The starting design is a 112-residue nanobody set against a DNA-directed RNA polymerase, of which the target sequence may be just one domain.

Target: MDEPIMTKYEYTRIRGIRIQQLIDGMQPFVDYDKDESEENIFIRELKDKKIPLKITRPCGYNKSVDIPVSDMNVERFIN

Starting nanobody: EVQLVESGGGLVQAGGSLRLSCVASGITLSSDALAWYRQPPGNERDWVATIWEDQILYADSVKGRFTVSRDNAKNTLYLQMNSLEPEDTATYYCWDISKQIWGQGTLVTVSS

This is the structural model for those sequences.
């Protein structure tokens, strides 16, 4: 089964959500330097597949599927 | 209908213990990243703890005193709070991080 590819809209949304969570004090799931920017931490989490969010996509009339961000191809946003 | 419902809050004296529960309906919590937040009176929400996969993370202010667990069969997230201090007074919220769903909150008041 092909790995789902994250769209630009999905990336922008999860980036905003995750960075706000880190600003609010949630501890990251990757190692980080104490003074490191939340942006750098987010990119490392994305690269290491440690973003704890899911994306909801429609999959039929009144139906949807939740896709873990950790299962998605994010290559276009980290290279 | 999708909802998270917290319970177990109340008034407790300093040094006491409480166990909070967060029961989900309309969604399944297994495999989701889940968190507890708290909002002290007149202040912003603060992160308390997160459980995701085999990792459990705690804010420094609660380490050693609070324990998070979940029971997937009961679709329930728990927060065991020991050695409570007046500074722990807040409305406690559970949060399904993966799906971005908040509970309604349960009030914990710790008196000196």
């Amino acid at each position: 089964m092909d790995e789902p590819i994250m769209t630009k809209y999905e990336y922008t949304r999860i980036r905003g959500i995750r960075i706000q969570q880190l600003i609010d004090g949630m501890q990251p799931f990757v190692d980080y330097d104490k003074d490191e920017s939340e942006e750098n931490i987010f990119i490392r989490e994305l690269k290491d597949k440690k973003i704890p969010l899911k994306i909801t996509r429609p999959c039929g009339y009144n139906k949807s599927v939740d896709i873990p961000v950790s299962d998605m191809n994010v290559e276009r946003f980290i290279n | 209908e999708v909802q998270l419902v917290e319970s177990g809050g109340g008034l407790v004296q300093a040094g006491g213990s409480l166990r909070l529960s967060c029961v989900a309906s309309g969604i399944t919590l297994s495999s989701d990243a889940l968190a507890w937040y708290r909002q002290p009176p007149g202040n912003e929400r603060d992160w308390v703890a997160t459980i995701w996969e085999d990792q459990i993370l705690y804010a420094d202010s609660v380490k050693g005193r609070f324990t998070v667990s979940r029971d997937n069969a009961k679709n329930t997230l728990y927060l065991q709070m020991n050695s409570l201090e007046p500074e722990d007074t807040a409305t406690y919220y559970c949060w399904d991080i993966s799906k971005q769903i908040w509970g309604q909150g349960t009030l914990v008041t710790v008196s000196s």

Residues are numbered sequentially along each chain, not by an antibody scheme. Every structure and binding effect described here is computed, and none is measured.

The nanobody sits across two target loops. Its CDR2 covers target Phe29, with Trp52 also reaching Lys50, Ile51 and Pro52. Framework residues Tyr37 and Trp47 join Trp95 and Ile97 of CDR3 around target Met26. Binder Ser31, Asp32 and Ser98 make polar contacts with Lys54, on a target strand.

## Arginine at 98

What does p.Ser98Arg do in CDR3? The mutant comes out behind the starting design in the prediction. Serine hydrogen-bonds to the backbone of target Pro52 and pairs its own backbone with target Lys54. With arginine, no reliable pose emerges, perhaps because a long, positive side chain fits poorly so near the target's backbone and a lysine.

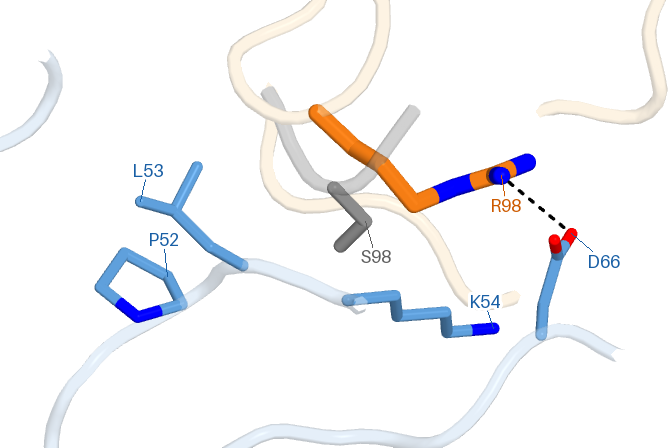
The p.Ser98Arg replacement beside target Pro52, Leu53, Lys54 and Asp66, with the old side chain gray, the new one orange and the target blue. Only one of the repeated predictions is pictured each time, with dashes for its possible hydrogen bonds; some don't hold up in repeat predictions, and the text doesn't count them.

## Leucine at 98

How does the uncharged p.Ser98Leu fare? It underperforms the starting design in silico, and its placement on the target is uncertain. Leucine is bulkier than serine and has no hydroxyl, so size or lost hydrogen bonding may matter here even without a charge.

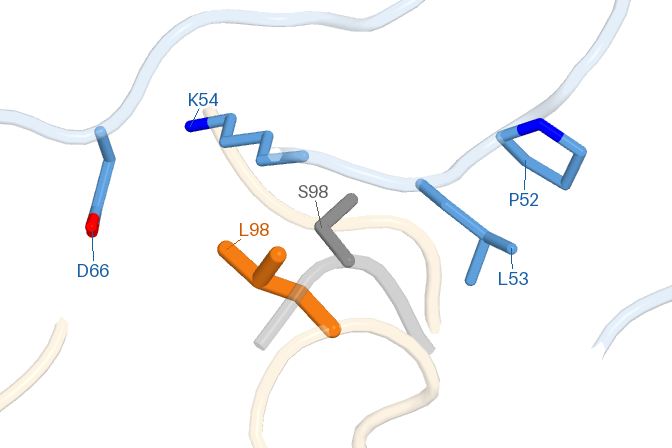
The p.Ser98Leu replacement with target Pro52, Leu53, Lys54 and Asp66.

## Methionine at 57

What follows from p.Leu57Met in CDR2? This mutant comes out ahead in the prediction and becomes the running best. Both side chains lie against target Gln27 and Phe29, while binder Tyr37 and Trp47 lose their contact with target Met26. An unbranched chain may settle more easily on this loop, but the contacts do not explain the gain.

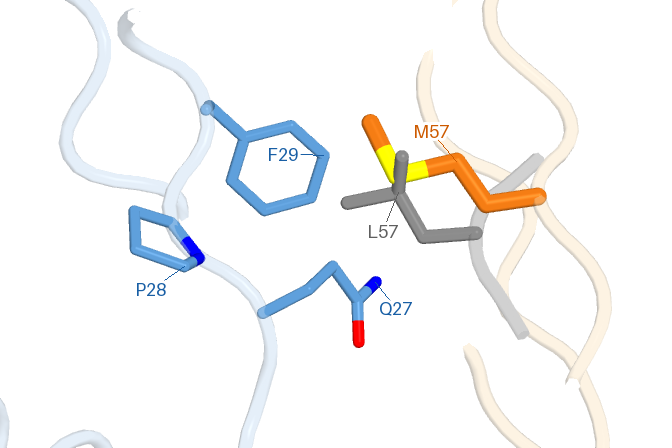
The p.Leu57Met replacement with target Gln27, Pro28 and Phe29.

## Positions 50, 97 and 98

What happens when p.Thr50Gly in CDR2 joins p.Ile97Gln and p.Ser98Arg? The mutant falls far behind the running best in the prediction, with no dependable pose. Glycine removes a side chain that rests on target Phe29, and glutamine puts a polar group where isoleucine meets target Met26 and Pro52. Arginine is already unfavorable alone, but each replacement's share is unknown.

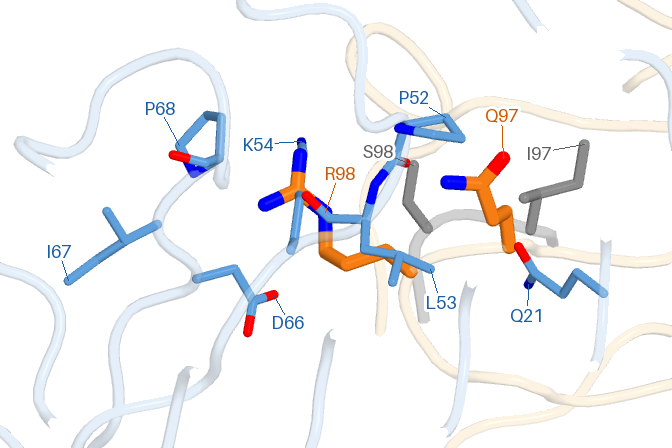
The p.Ile97Gln and p.Ser98Arg replacements, laid onto the earlier design's pose, near target Gln21, Pro52, Leu53 and Lys54.

## Positions 30, 98 and 99

How do p.Ser30Thr, p.Ser98Thr and p.Lys99Arg work together? They come out level in the prediction, and the running best stays. In CDR1, position 30 gives up a faint contact with target Lys54. Thr98 keeps the hydrogen bond to target Pro52 but loses the backbone pairing with Lys54, and Arg99 lacks lysine's salt bridge to target Asp66. Binder Ile97 gains a backbone hydrogen bond to target Gln21, so gains and losses may cancel.

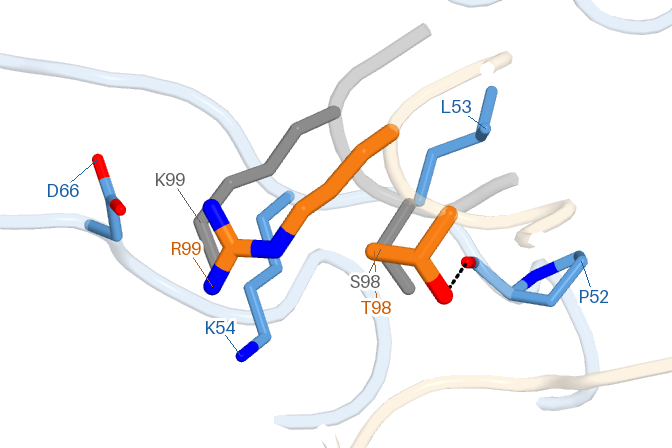
The p.Ser98Thr and p.Lys99Arg replacements with target Pro52, Leu53, Lys54 and Asp66.

## Phenylalanine at 52

What is the effect of p.Trp52Phe in CDR2? It underperforms the running best in silico. Phenylalanine still meets target Phe29, Lys50 and Pro52 but no longer reaches Ile51. Tryptophan's double ring probably covers this patch more completely.

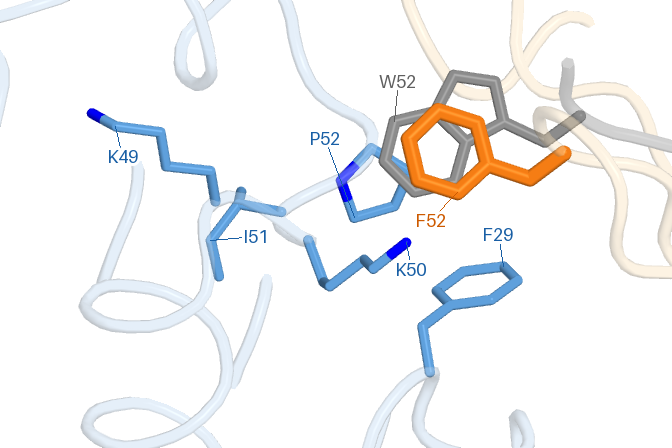
The p.Trp52Phe replacement with target Phe29, Lys50, Ile51 and Pro52.

## Positions 55, 97 and 98

Where do p.Gln55Asn, p.Ile97Arg and p.Ser98Asn leave the design? It ends up far behind in the prediction, without a trustworthy pose. Gln55 in CDR2 only grazes target Phe29 and Lys50, so the CDR3 changes seem likelier causes. One brings a charge to the nonpolar contact with target Met26 and Pro52, and the other enlarges a closely held serine.

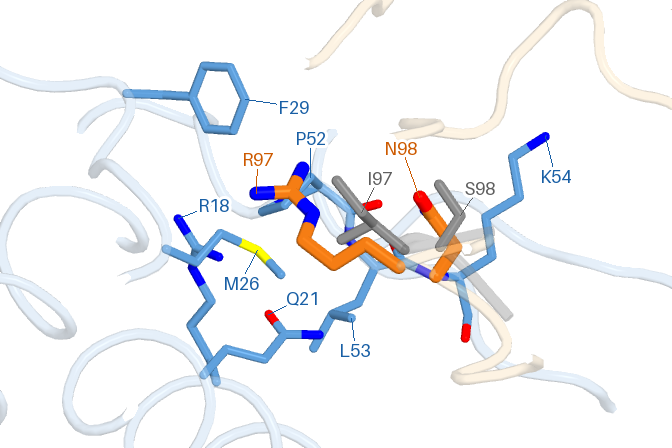
The p.Ile97Arg and p.Ser98Asn replacements, laid onto the earlier design's pose, near target Gln21, Met26, Pro52 and Lys54.

## Alanine at 31

What does p.Ser31Ala change in CDR1? The mutant comes out behind in the prediction. Removing the hydroxyl turns a hydrogen bond to target Lys54 into a marginal contact. Binder Tyr37 and Trp47 regain target Met26, and Trp47 adds Gly25, but this apparently does not compensate.

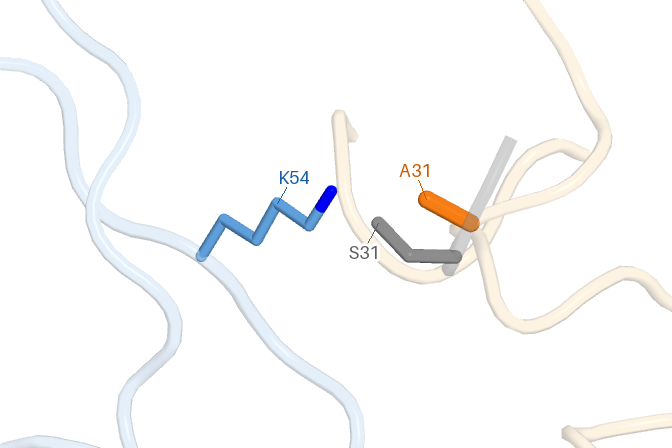
The p.Ser31Ala replacement with target Lys54.

## Methionine at 52

How does p.Trp52Met compare? It underperforms by a wide margin in silico and yields no convincing pose. Methionine is hydrophobic but narrow and flexible. Taken with phenylalanine, this suggests that bridging target Phe29 and the Lys50 to Pro52 stretch takes a broad, flat ring.

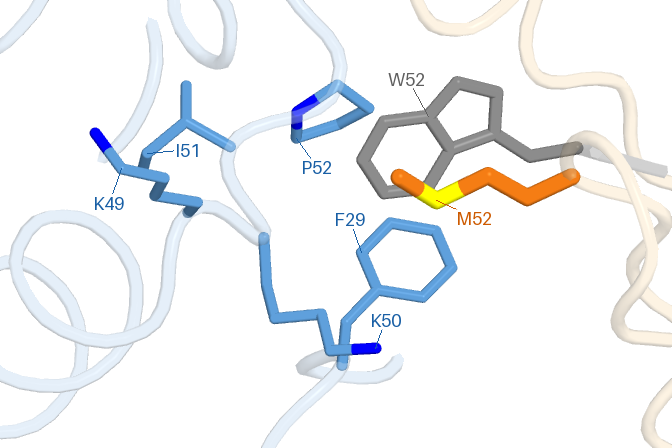
The p.Trp52Met replacement with target Phe29, Lys50, Ile51 and Pro52.

## Arginine at 99

What does p.Lys99Arg do by itself? It outperforms the running best in silico and is carried forward. Like lysine, arginine forms a salt bridge with target Asp66 while sitting near the positive Lys54. Its more spread-out charge may suit that mixed setting, though no new contact appears. The earlier level result with this replacement suggests that the two threonines together offset its benefit.

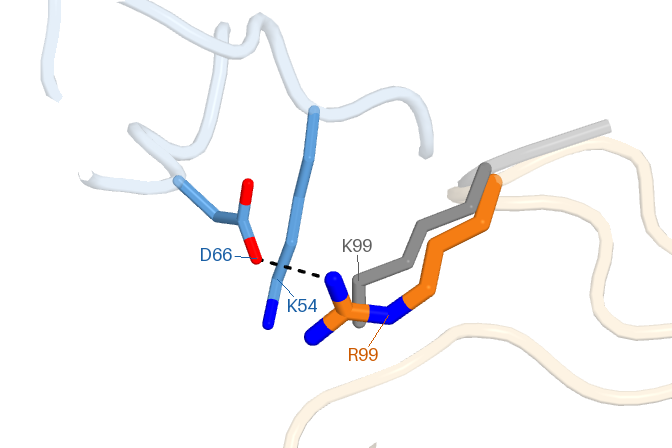
The p.Lys99Arg replacement with target Lys54 and Asp66.

## Positions 55, 57 and 95

What comes of p.Gln55Glu, p.Met57Lys and p.Trp95Tyr? The mutant comes out ahead in the prediction, and all three enter the running best. Glu55 rests on target Phe29 and forms a salt bridge with Lys50, both only grazed before. Lys57 keeps target Gln27 but lets go of Phe29. Tyr95 stays on target Met26 and adds a hydrogen bond to Gln21, while binder Ser98 picks up target Leu53. The new polar pairings are plausible contributors, but none can be credited alone.

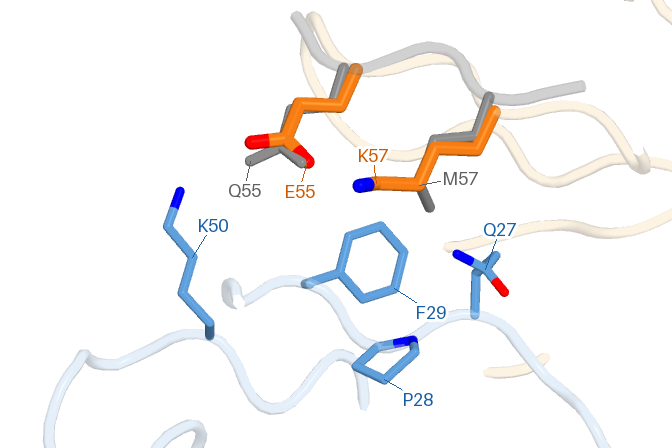
The p.Met57Lys and p.Gln55Glu replacements with target Gln27, Pro28, Phe29 and Lys50.

## Valine at 97

What difference does p.Ile97Val make? It far outperforms the running best in silico and takes its place. Valine keeps isoleucine's contacts with target Met26 and Pro52, and a backbone hydrogen bond to target Gln21 appears. Being one carbon smaller may let CDR3 settle closer to the helix carrying Gln21.

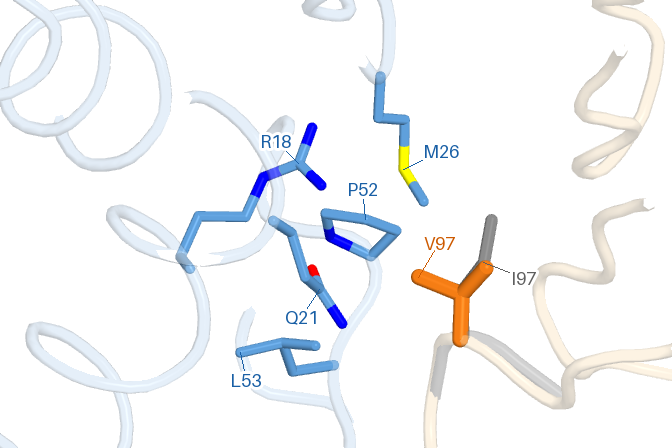
The p.Ile97Val replacement with target Arg18, Gln21, Met26, Pro52 and Leu53.

## Positions 35, 55 and 97

How does the design respond to p.Ala35Met, p.Glu55Met and p.Val97Tyr? In the prediction it comes out far behind. Tyr97 hydrogen-bonds to target Arg18 and Gln21 and spreads onto Phe29 and Leu53. However, Met55 cannot form the salt bridge to target Lys50, and Met35 in CDR1 only brushes target Phe29. Binder Tyr37 and Trp47 both leave target Met26, so the added bulk may be displacing the framework.

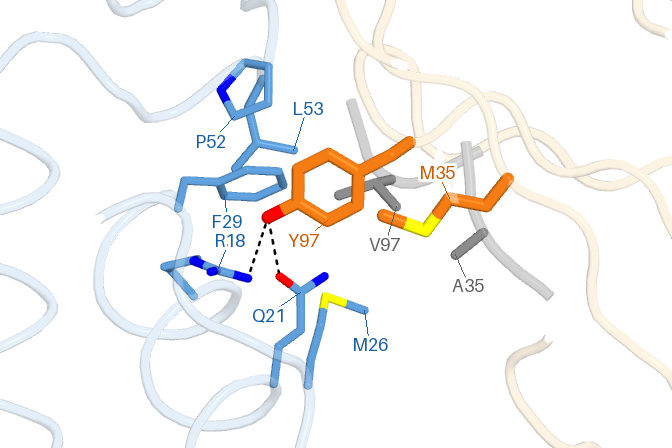
The p.Val97Tyr and p.Ala35Met replacements with target Arg18, Gln21, Met26, Phe29 and Pro52.

## Positions 32, 53 and 55

What do p.Asp32Asn, p.Glu53Lys and p.Glu55Gln do together? The prediction is essentially unchanged, and they are not kept. In CDR1, Asn32 trades a salt bridge with target Lys54 for a hydrogen bond. Gln55 stays on target Phe29 without the bridge to Lys50, and binder Lys53 just skims target Ser70. Neither salt bridge looks indispensable in this combination.

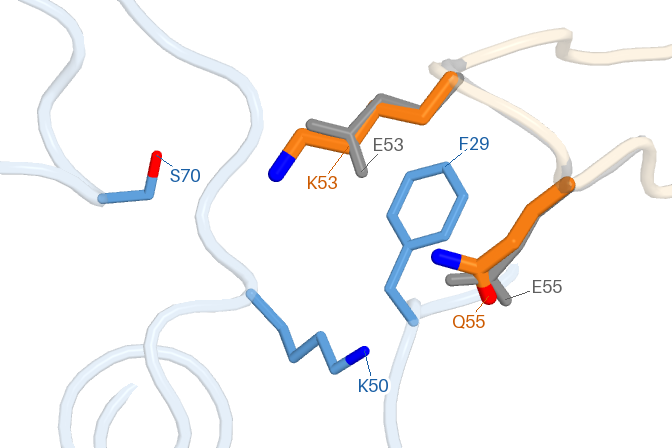
The p.Glu55Gln and p.Glu53Lys replacements with target Phe29, Lys50 and Ser70.

## Asparagine at 98

How does p.Ser98Asn fare alone? It underperforms heavily in silico. Asparagine retains the hydrogen bond to target Pro52 and the contacts with Leu53 and Lys54, but the backbone pairing with Lys54 disappears. Threonine loses that bond too, in a mutant that holds level, so asparagine's longer side chain is probably part of the problem.

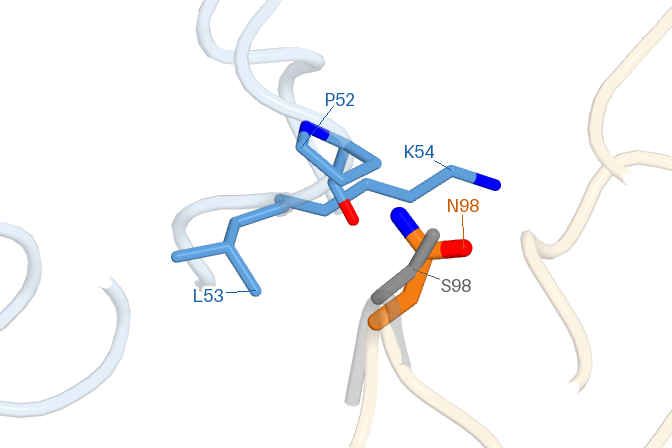
The p.Ser98Asn replacement with target Pro52, Leu53 and Lys54.

## Positions 28, 31 and 95

What results from p.Thr28Asp, p.Ser31Thr and p.Tyr95Trp? The mutant lands far behind in the prediction. Binder position 28 makes no lasting contact either way, and Thr31 preserves the hydrogen bond to target Lys54. Trp95 touches target Met26 and Gln21, but the hydrogen bonds to Gln21 from both Tyr95 and Val97 are gone. That points toward position 95 without isolating it.

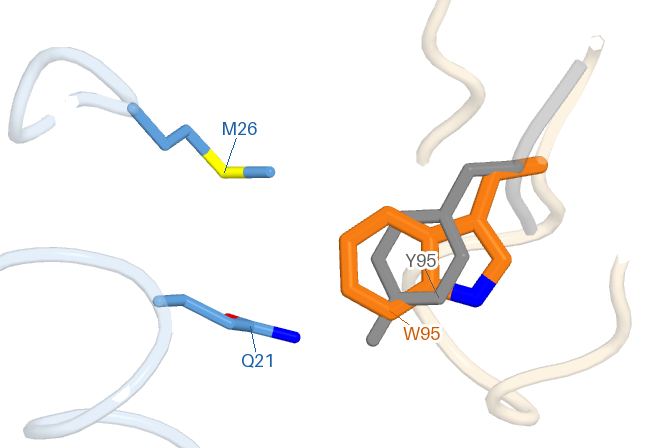
The p.Tyr95Trp replacement with target Gln21 and Met26.

## Leucine at 35

What is the outcome of p.Ala35Leu? It underperforms the running best by a large margin in silico. Leucine presses on target Met26, which alanine scarcely reaches. Meanwhile binder Ala33 loses target Pro52, Tyr37 loses Met26 and Trp47 loses Gly25. As may happen with methionine here, the larger side chain seems to prop the surfaces apart.

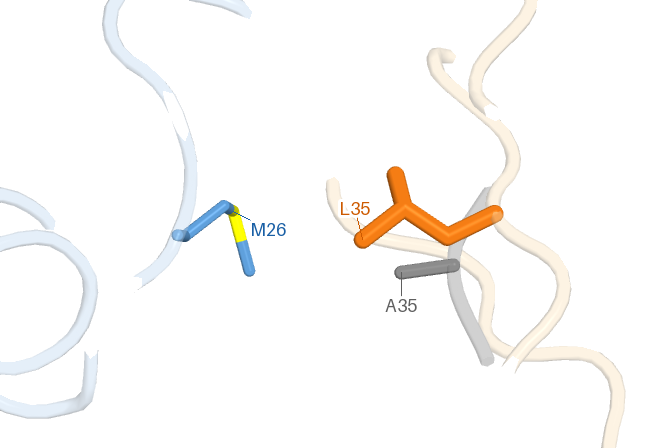
The p.Ala35Leu replacement with target Met26.

## Positions 31, 33 and 58

How do p.Ser31Ala, p.Ala33Leu and p.Tyr58Leu combine? They come out far behind in the prediction, and no pose is well supported. Alanine at 31 again removes the hydroxyl that binds target Lys54. Leucine may crowd the spot where Ala33 meets target Pro52, whereas Tyr58 has only a glancing contact with target Gln27 to lose.

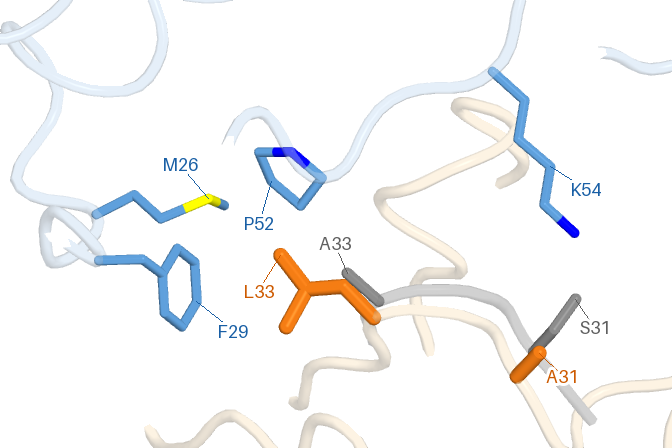
The p.Ala33Leu and p.Ser31Ala replacements with target Met26, Phe29, Pro52 and Lys54.

## Proline at 32

What does p.Asp32Pro bring? This mutant underperforms in silico. The salt bridge with target Lys54 dwindles to a slight touch, and binder Tyr95 slips off target Met26. Unlike asparagine, proline offers the lysine no polar side chain, and it may also distort CDR1.

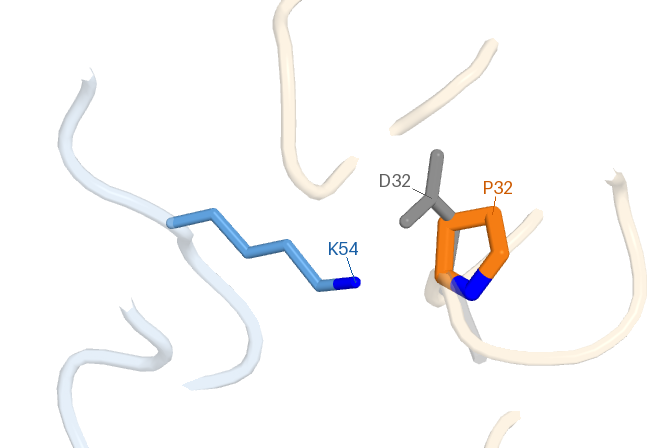
The p.Asp32Pro replacement with target Lys54.

## The overall best design

The best design carries p.Gln55Glu, p.Leu57Lys, p.Trp95Tyr, p.Ile97Val and p.Lys99Arg. It comes out far ahead of the start in the prediction, with a confidently modelled interface.

Its sequence: EVQLVESGGGLVQAGGSLRLSCVASGITLSSDALAWYRQPPGNERDWVATIWEDEIKYADSVKGRFTVSRDNAKNTLYLQMNSLEPEDTATYYCYDVSRQIWGQGTLVTVSS

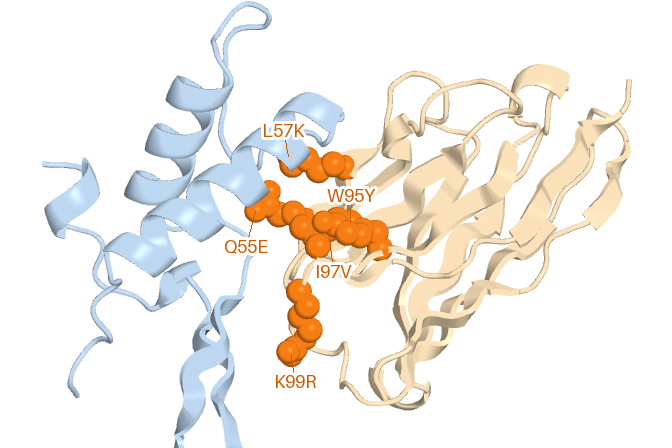
The whole final complex, with the target pale blue, the binder pale orange and the side chains that differ from the start as orange spheres.

## What this target wants

The predictions favor close-fitting nonpolar contacts edged with polar partners. Binder position 52 needs tryptophan's broad ring across target Phe29, Lys50, Ile51 and Pro52. Around target Met26 and Pro52, they favor a compact valine at 97 and alanine at 35, and probably at 33, leaving room for framework Tyr37 and Trp47.

Target Gln21 takes hydrogen bonds from binder Tyr95 and the Val97 backbone. Target Lys54 is best served by serine at 98, a hydroxyl at 31 and a polar partner at 32, and target Asp66 by arginine at 99. Binder Glu55 and Lys57 belong to a favored combination, though their separate value is unproven.

The predictions argue against shrinking binder position 52, stripping the polar groups from 31 and 32, or adding bulk at 35, 98 and probably 97. Here, an extra contact from a larger side chain can come at the expense of the surrounding fit.